Replacing side chains on a nanobody against Protein S100

A phenylalanine projects from a helix of the target, Protein S100, into a site lined with methionine, leucine and alanine and bordered by charged residues. The binder is a nanobody, whose three binding loops are CDR1, CDR2 and CDR3.

Target sequence: TITDPGSESRASDSSYNSLADCTEAKVSSPTETERCIESLIAVFQKHAGRDGNNSKLSKAEFLIFMNTELGAFTKNQKDPGVLDRMMKKLDLNSDGQLDFQEFLNLIGGLAIACHESFVKSASSQK

Starting binder: ELQLVESGGGLVQAGGSLTVSCAASGFFFLFDSFGWSRQAPGKERELVAYISPFGTTTYEDTVKGRFTISRDNAKNTLYLQMNSLKPEDTAMYYCARWEYLGGRREYWGQGTQVTVSG

Computed backbone of the complex, before any changes:
Amino acid sequence: TITDPGSESRASDSSYNSLADCTEAKVSSPTETERCIESLIAVFQKHAGRDGNNSKLSKAEFLIFMNTELGAFTKNQKDPGVLDRMMKKLDLNSDGQLDFQEFLNLIGGLAIACHESFVKSASSQK
Amino acid sequence: ELQLVESGGGLVQAGGSLTVSCAASGFFFLFDSFGWSRQAPGKERELVAYISPFGTTTYEDTVKGRFTISRDNAKNTLYLQMNSLKPEDTAMYYCARWEYLGGRREYWGQGTQVTVSG
Repeated sequence: TITDPGSESRASDSSYNSLADCTEAKVSSPTETERCIESLIAVFQKHAGRDGNNSKLSKAEFLIFMNTELGAFTKNQKDPGVLDRMMKKLDLNSDGQLDFQEFLNLIGGLAIACHESFVKSASSQK
Repeated sequence: ELQLVESGGGLVQAGGSLTVSCAASGFFFLFDSFGWSRQAPGKERELVAYISPFGTTTYEDTVKGRFTISRDNAKNTLYLQMNSLKPEDTAMYYCARWEYLGGRREYWGQGTQVTVSG
């Protein structure tokens, strides 16, 4: 039941999360930054695990990720080849798949684009 | 190969309107942002209009309400509609593209001259 979650989670937790080994927050709430990192890893692993290779995103998995997690960006695209070209640009080792580092290049590019839009808006409002 | 080609500049009377456009090659609009900058003789280049990957627009104060930036993703074309033009708007207008996928890169076109007389 819900009256003793701490002891039950320890007794029944056969899928210990390796992310907890990367943080100091094993017995306390993770910081906001730690939660962001955990979320990025979780999203990557959610999509990369469909074909049994959880270290890489296939092209099919990348397309699903873009349309489900970044749908706000993809709904404005009228070019059906744009995602394929993005995949090719991100795939630094040309193996047809994206590893986590290449995935983070996508995320970092988006974060920079959003941040520069914010900065440009702030500088024009002086 | 990525190229930006501006067109639509010219001579226009004060109070008039003009649309400049920018054709972008190399179809990477998803995370790209775009802008229009202008440079008058003896002055620094200044960003006058910006459009984010989400479609959010930002304008320099002296052009707000007169200029409108827009993008047509189907045509890979960026526009700047300029209304109520003033002689102070006379400048070379440059299209800009910021690409972030795979690293930050910045591209500029050759510019199109806008001259406002009267």

All structures and outcomes here are computed, with nothing measured. Residues are numbered sequentially along each chain, without an antibody numbering scheme. Each step alters the incumbent, the best binder so far, and its replacements carry forward only if they improve on it.

Is W to Y at position 98 a gain or a loss for predicted binding? Seemingly neither. In CDR3, W98 rests against target K120, while the tyrosine variant yields no reliable pose to compare. Tryptophan stays.

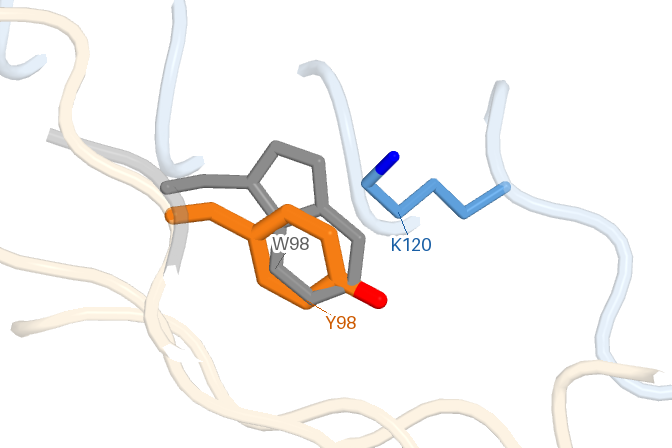
W to Y at position 98 beside target K120, with the old side chain gray, the new one orange and the target blue. In every panel, a dashed line is a polar contact in that particular model; the text follows the consensus of the predictions, so the two can differ.

How does Y to I at position 100 stack up against the incumbent on modelled binding? Behind it. Y100 in CDR3 covers target G109, I112, A113 and E116 and hydrogen bonds to E116. The variant cannot be placed with confidence, but isoleucine lacks both the broad ring and the hydroxyl, which may explain the loss.

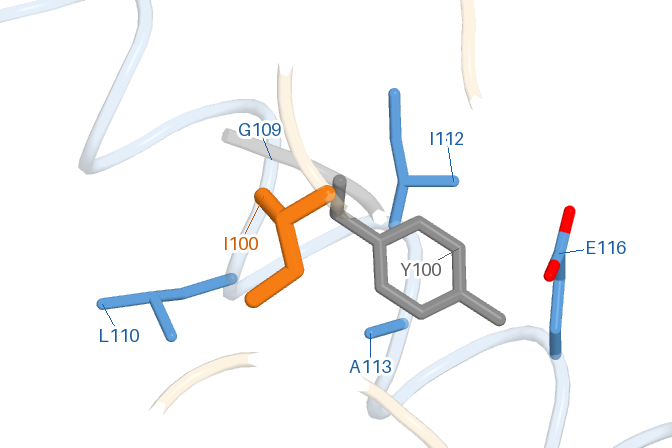
Y to I at position 100, with target G109, I112, A113 and E116.

What does F to E at position 29 do to predicted affinity? Raises it. F29 in CDR1 has no steady partner, whereas glutamate lies against target R85 and forms a salt bridge, a pairing of opposite charges that probably supplies the gain. Elsewhere, binder Y50 gains a hydrogen bond to target S117, while binder P53 and L101 lose touch with target F73 and K89 respectively. E29 joins the incumbent.

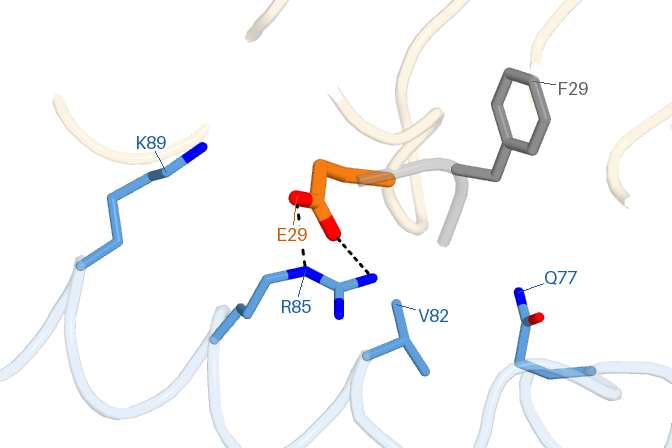
F to E at position 29, with target R85 and K89.

Would F to M at position 31, with W to Y at position 98, be a gain or a loss? A predicted loss. F31 in CDR1 nestles among target F73, M86, L106 and L110, and methionine trades F73 for G109. Y98 gives up target K120, and among other shifts, binder Y100 loses its hydrogen bond. Since Y98 alone was neutral earlier, suspicion falls on methionine, which may fill this hydrophobic patch less well than a ring.

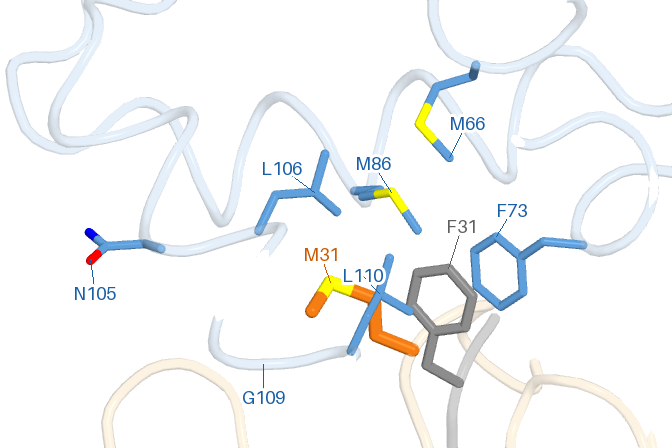
F to M at position 31, with target F73, M86, L106, G109 and L110.

How does E to F at position 29, with P to F at position 53, compare with the incumbent? Its computed binding falls behind. F53 in CDR2 reaches target F73, L110, A113 and C114, where proline only grazed the surface. F29 touches target R85, M86 and K89 but cannot form the salt bridge. That loss may outweigh the new packing, though this step cannot separate the two replacements.

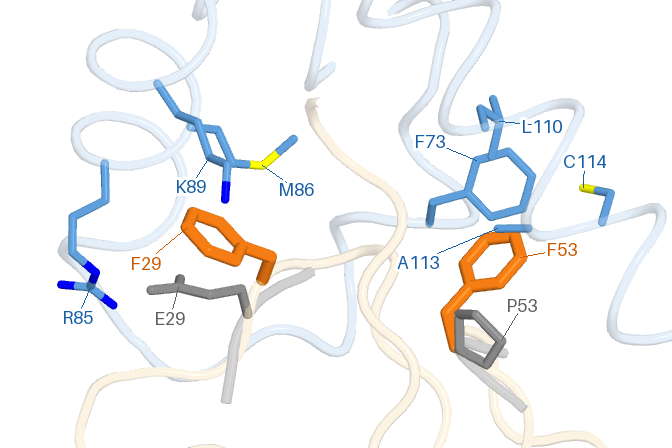
E to F at position 29 and P to F at position 53, with target F73, R85, K89 and L110.

What does F to R at position 54 do to expected affinity? Raises it. This CDR2 side chain keeps its contact with target F73 and exchanges C114 for A72, while binder P53 and L101 regain target F73 and K89 respectively. Arginine forms no salt bridge, so the benefit may come from how the loops settle. R54 is carried forward.

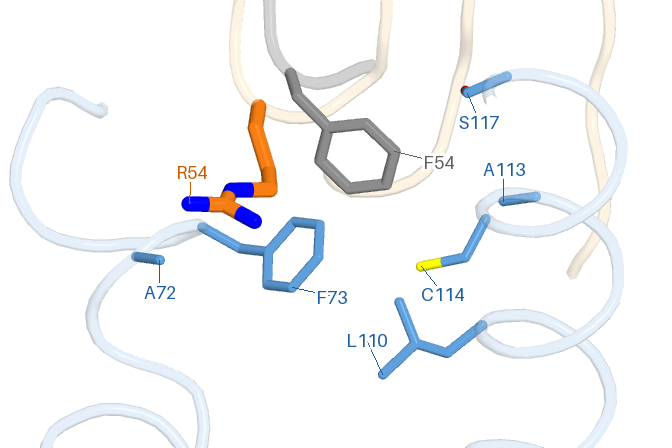
F to R at position 54, with target A72, F73 and C114.

Does Y to F at position 59 help or hurt predicted binding? It looks like a wash. Either ring merely brushes target S124 from CDR2, suggesting that the hydroxyl does little at the interface. Y59 remains.

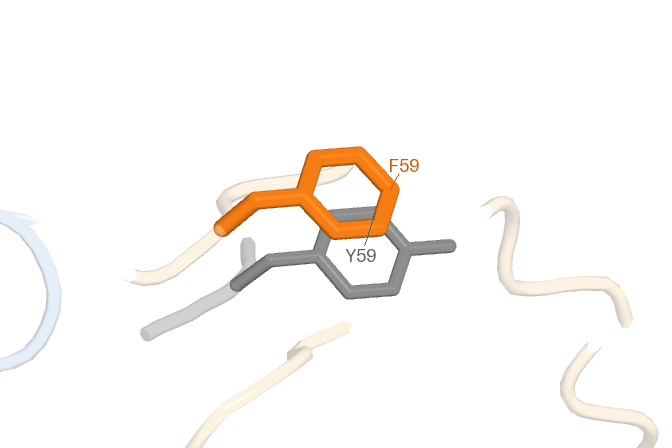
Y to F at position 59, with no target residue near enough to draw.

Where does Y to S at position 50 stand against the incumbent? Behind it in modelled binding. Y50 in CDR2 lies against target S117 and K120 and hydrogen bonds to S117. Serine keeps only the K120 contact, presumably because its hydroxyl cannot reach as far. Binder T58 also loses a hydrogen bond to target S121.

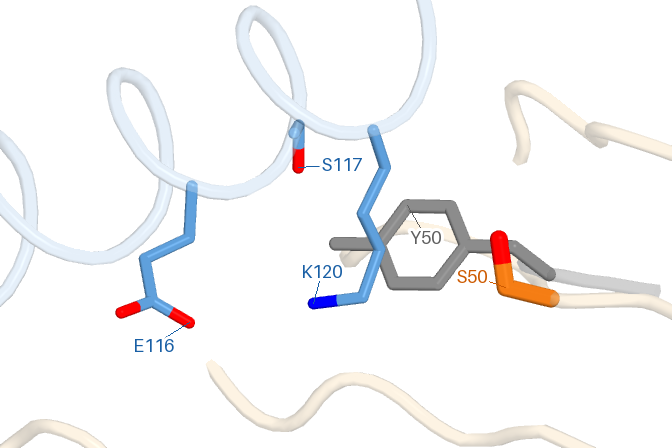
Y to S at position 50, with target E116, S117 and K120.

What do L to M at position 30 and S to L at position 52 do to predicted affinity? They lower it sharply. L30 in CDR1 contacts target F73 and M86, and S52 in CDR2 skims target S117. Leucine might crowd the space that serine occupies, but with two changes and no dependable pose, the cause is unresolved.

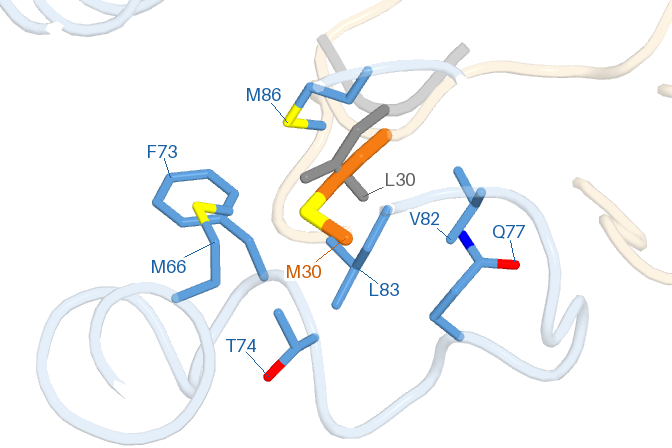
L to M at position 30, with target F73, V82 and M86.

Is F to S at position 28 a gain or a loss for computed binding? Seemingly a loss. F28 in CDR1 makes only glancing contact with target D79, V82 and R85, and serine does much the same while also grazing Q77. These contacts do not explain the decline.

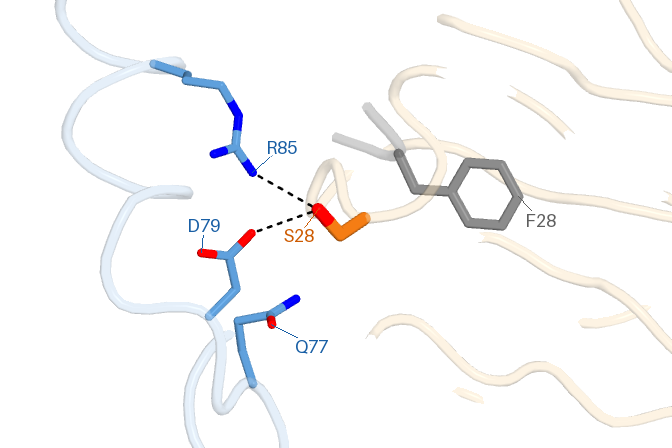
F to S at position 28, with target Q77, D79 and R85.

How does Y to M at position 50, with Y to D at position 100, measure up? Far behind the incumbent in predicted binding. Both tyrosines supplied packing and a hydrogen bond, Y50 to target S117 and Y100 to target E116. Aspartate might also be repelled by E116, but the variant's pose is uncertain and neither replacement can be blamed alone.

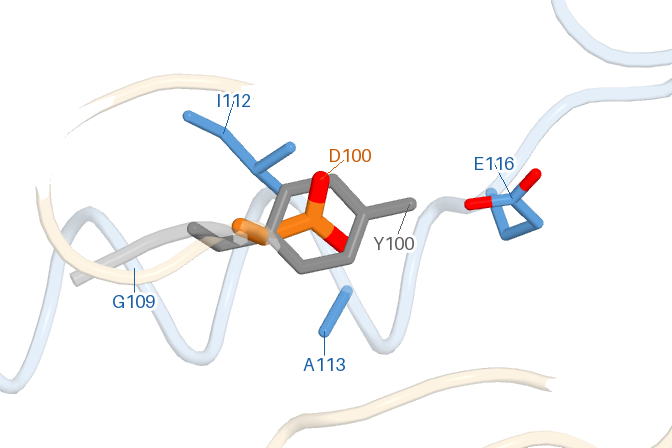
Y to D at position 100, with target G109, I112, A113 and E116.

What do P to F at position 53 and G to L at position 102 do to modelled affinity? They raise it. Proline touched only target F73, while F53 also covers L110, A113 and C114. In CDR3, L102 meets target K89, where glycine had no steady contact. Binder L30 and F31 let go of target F73, F31 picks up target G109, and binder Y100 loses its hydrogen bond. Burying more nonpolar surface plausibly repays these losses, though the credit belongs to the pair. Both enter the incumbent.

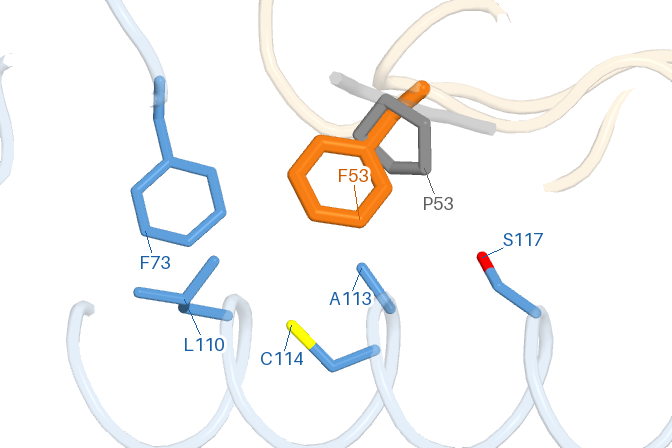
P to F at position 53, with target F73, L110, A113 and C114.

Would L to Y at position 102 be a gain or a loss? A large predicted loss. Tyrosine keeps leucine's contact with target K89, adds L90 and hydrogen bonds to the backbone of both. The contacts do not account for the result, a reminder that more of them need not mean a better design.

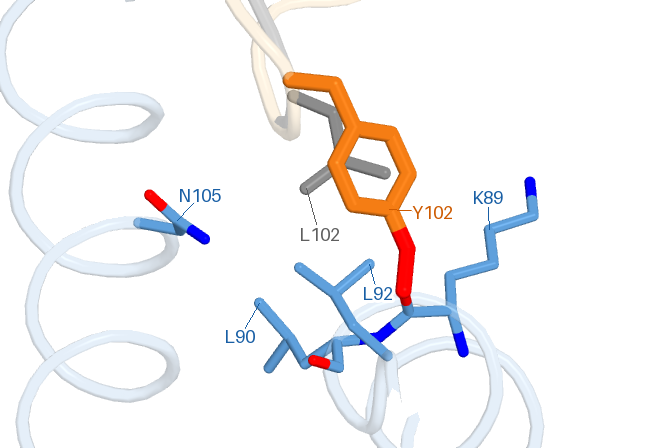
L to Y at position 102, with target K89, L90, L92 and N105.

How does Y to R at position 50, with F to R at position 53, fare against the incumbent? Its computed binding is far behind. R50 still touches target K120 and makes a hydrogen bond to S117, but R53 abandons target L110, A113 and C114, keeping only F73. Positive charge may suit neither that nonpolar patch nor the neighborhood of K120, and either replacement could be responsible.

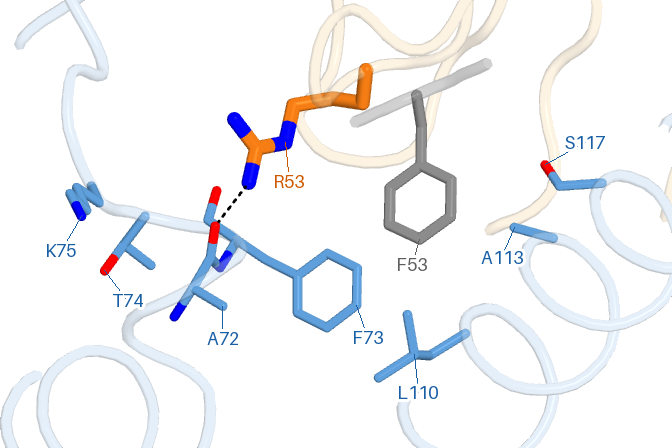
F to R at position 53, with target F73, L110 and A113.

What does E to L at position 29 do to expected affinity? Lowers it greatly. In the incumbent, E29 now forms salt bridges with both target R85 and K89. Leucine, similar in size but uncharged, merely leans on K89, which points to charge as the valuable feature.

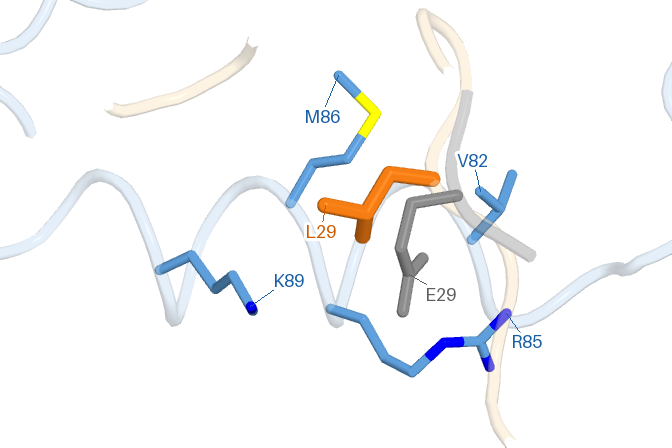
E to L at position 29, with target R85 and K89.

Is W to Y at position 98 a gain or a loss in the present incumbent? Predicted binding is again about level. Tyrosine gives up target K120 and just brushes E116, while binder L102 shifts from target K89 to N105. Tryptophan's contact seems dispensable, but without an improvement W98 stays.

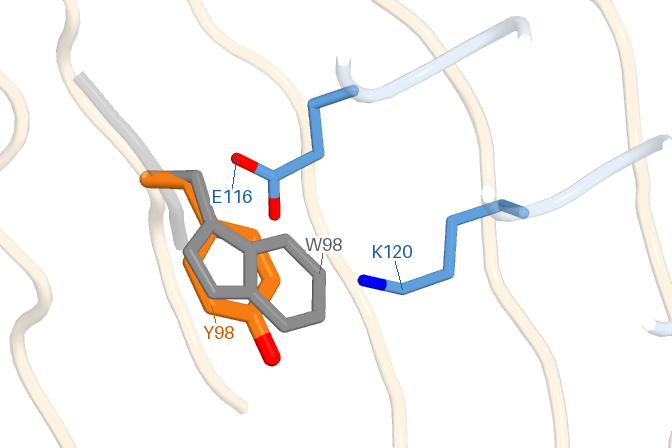
W to Y at position 98, with target E116 and K120.

How does R to I at position 54 stack up on modelled binding? Roughly level, so R54 stays. Both side chains rest on target F73. Arginine's earlier advantage may therefore owe more to removing phenylalanine than to adding a charge.

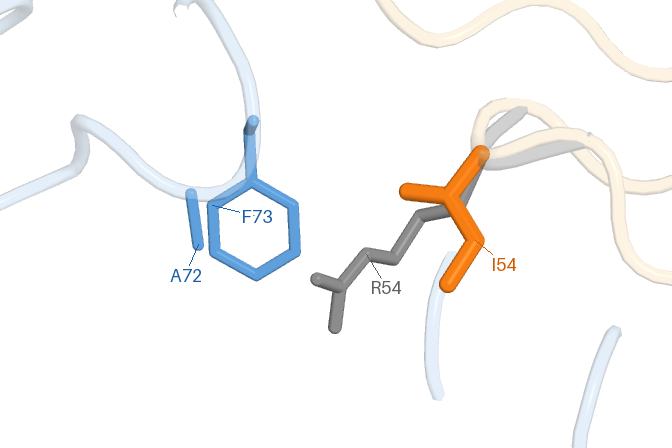
R to I at position 54, with target A72 and F73.

What does E to F at position 29 do to predicted affinity on its own? Lowers it steeply. The ring still touches target R85 and K89, but both salt bridges vanish, and a restored hydrogen bond from binder Y100 to target E116 does not compensate. This suggests that F29 was also the liability when it was paired with F53.

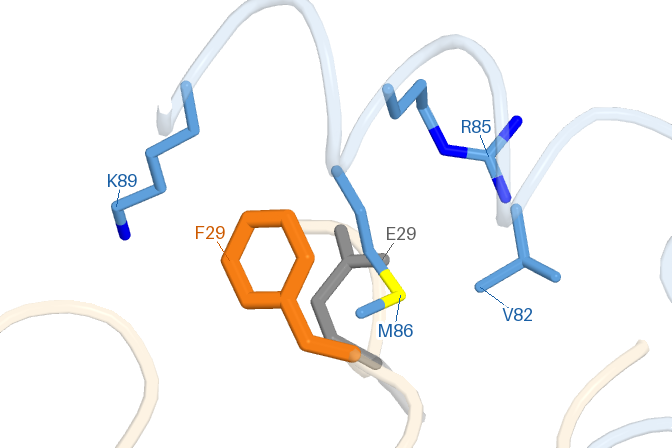
E to F at position 29, with target R85, M86 and K89.

The best design overall carries F to E at position 29, P to F at position 53, F to R at position 54 and G to L at position 102. Its predicted binding is far better than that of the start, with moderate confidence in the modelled interface.

Final binder: ELQLVESGGGLVQAGGSLTVSCAASGFFELFDSFGWSRQAPGKERELVAYISFRGTTTYEDTVKGRFTISRDNAKNTLYLQMNSLKPEDTAMYYCARWEYLLGRREYWGQGTQVTVSG

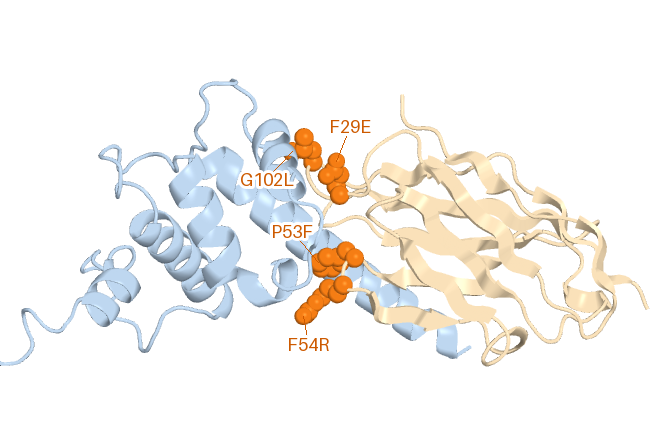
The whole final complex, with the target pale blue, the binder pale orange and the side chains that differ from the start as orange spheres.

What, then, does this target want from a binder? The predictions favor a hydrophobic center with a matched charge beside it. Glutamate at binder position 29, facing target R85 and K89, has the clearest support. Binder F31 and F53 cover the nonpolar surface formed by target F73, M86, L106, L110 and A113, though F53 improves the design only in a step shared with L102. Tyrosines at positions 50 and 100 suit the target helix running from G109 to K120. There is more freedom at position 54, which accepts arginine or isoleucine, and at 59 and 98, which tolerate the alternative rings tried.

The predictions disfavor hydrophobic residues at position 29, serine at 28 or 50, isoleucine at 100 and tyrosine at 102. On the weaker evidence of paired replacements, they also discourage arginine at 50 and 53, aspartate at 100, methionine at 30, 31 or 50, and leucine at 52.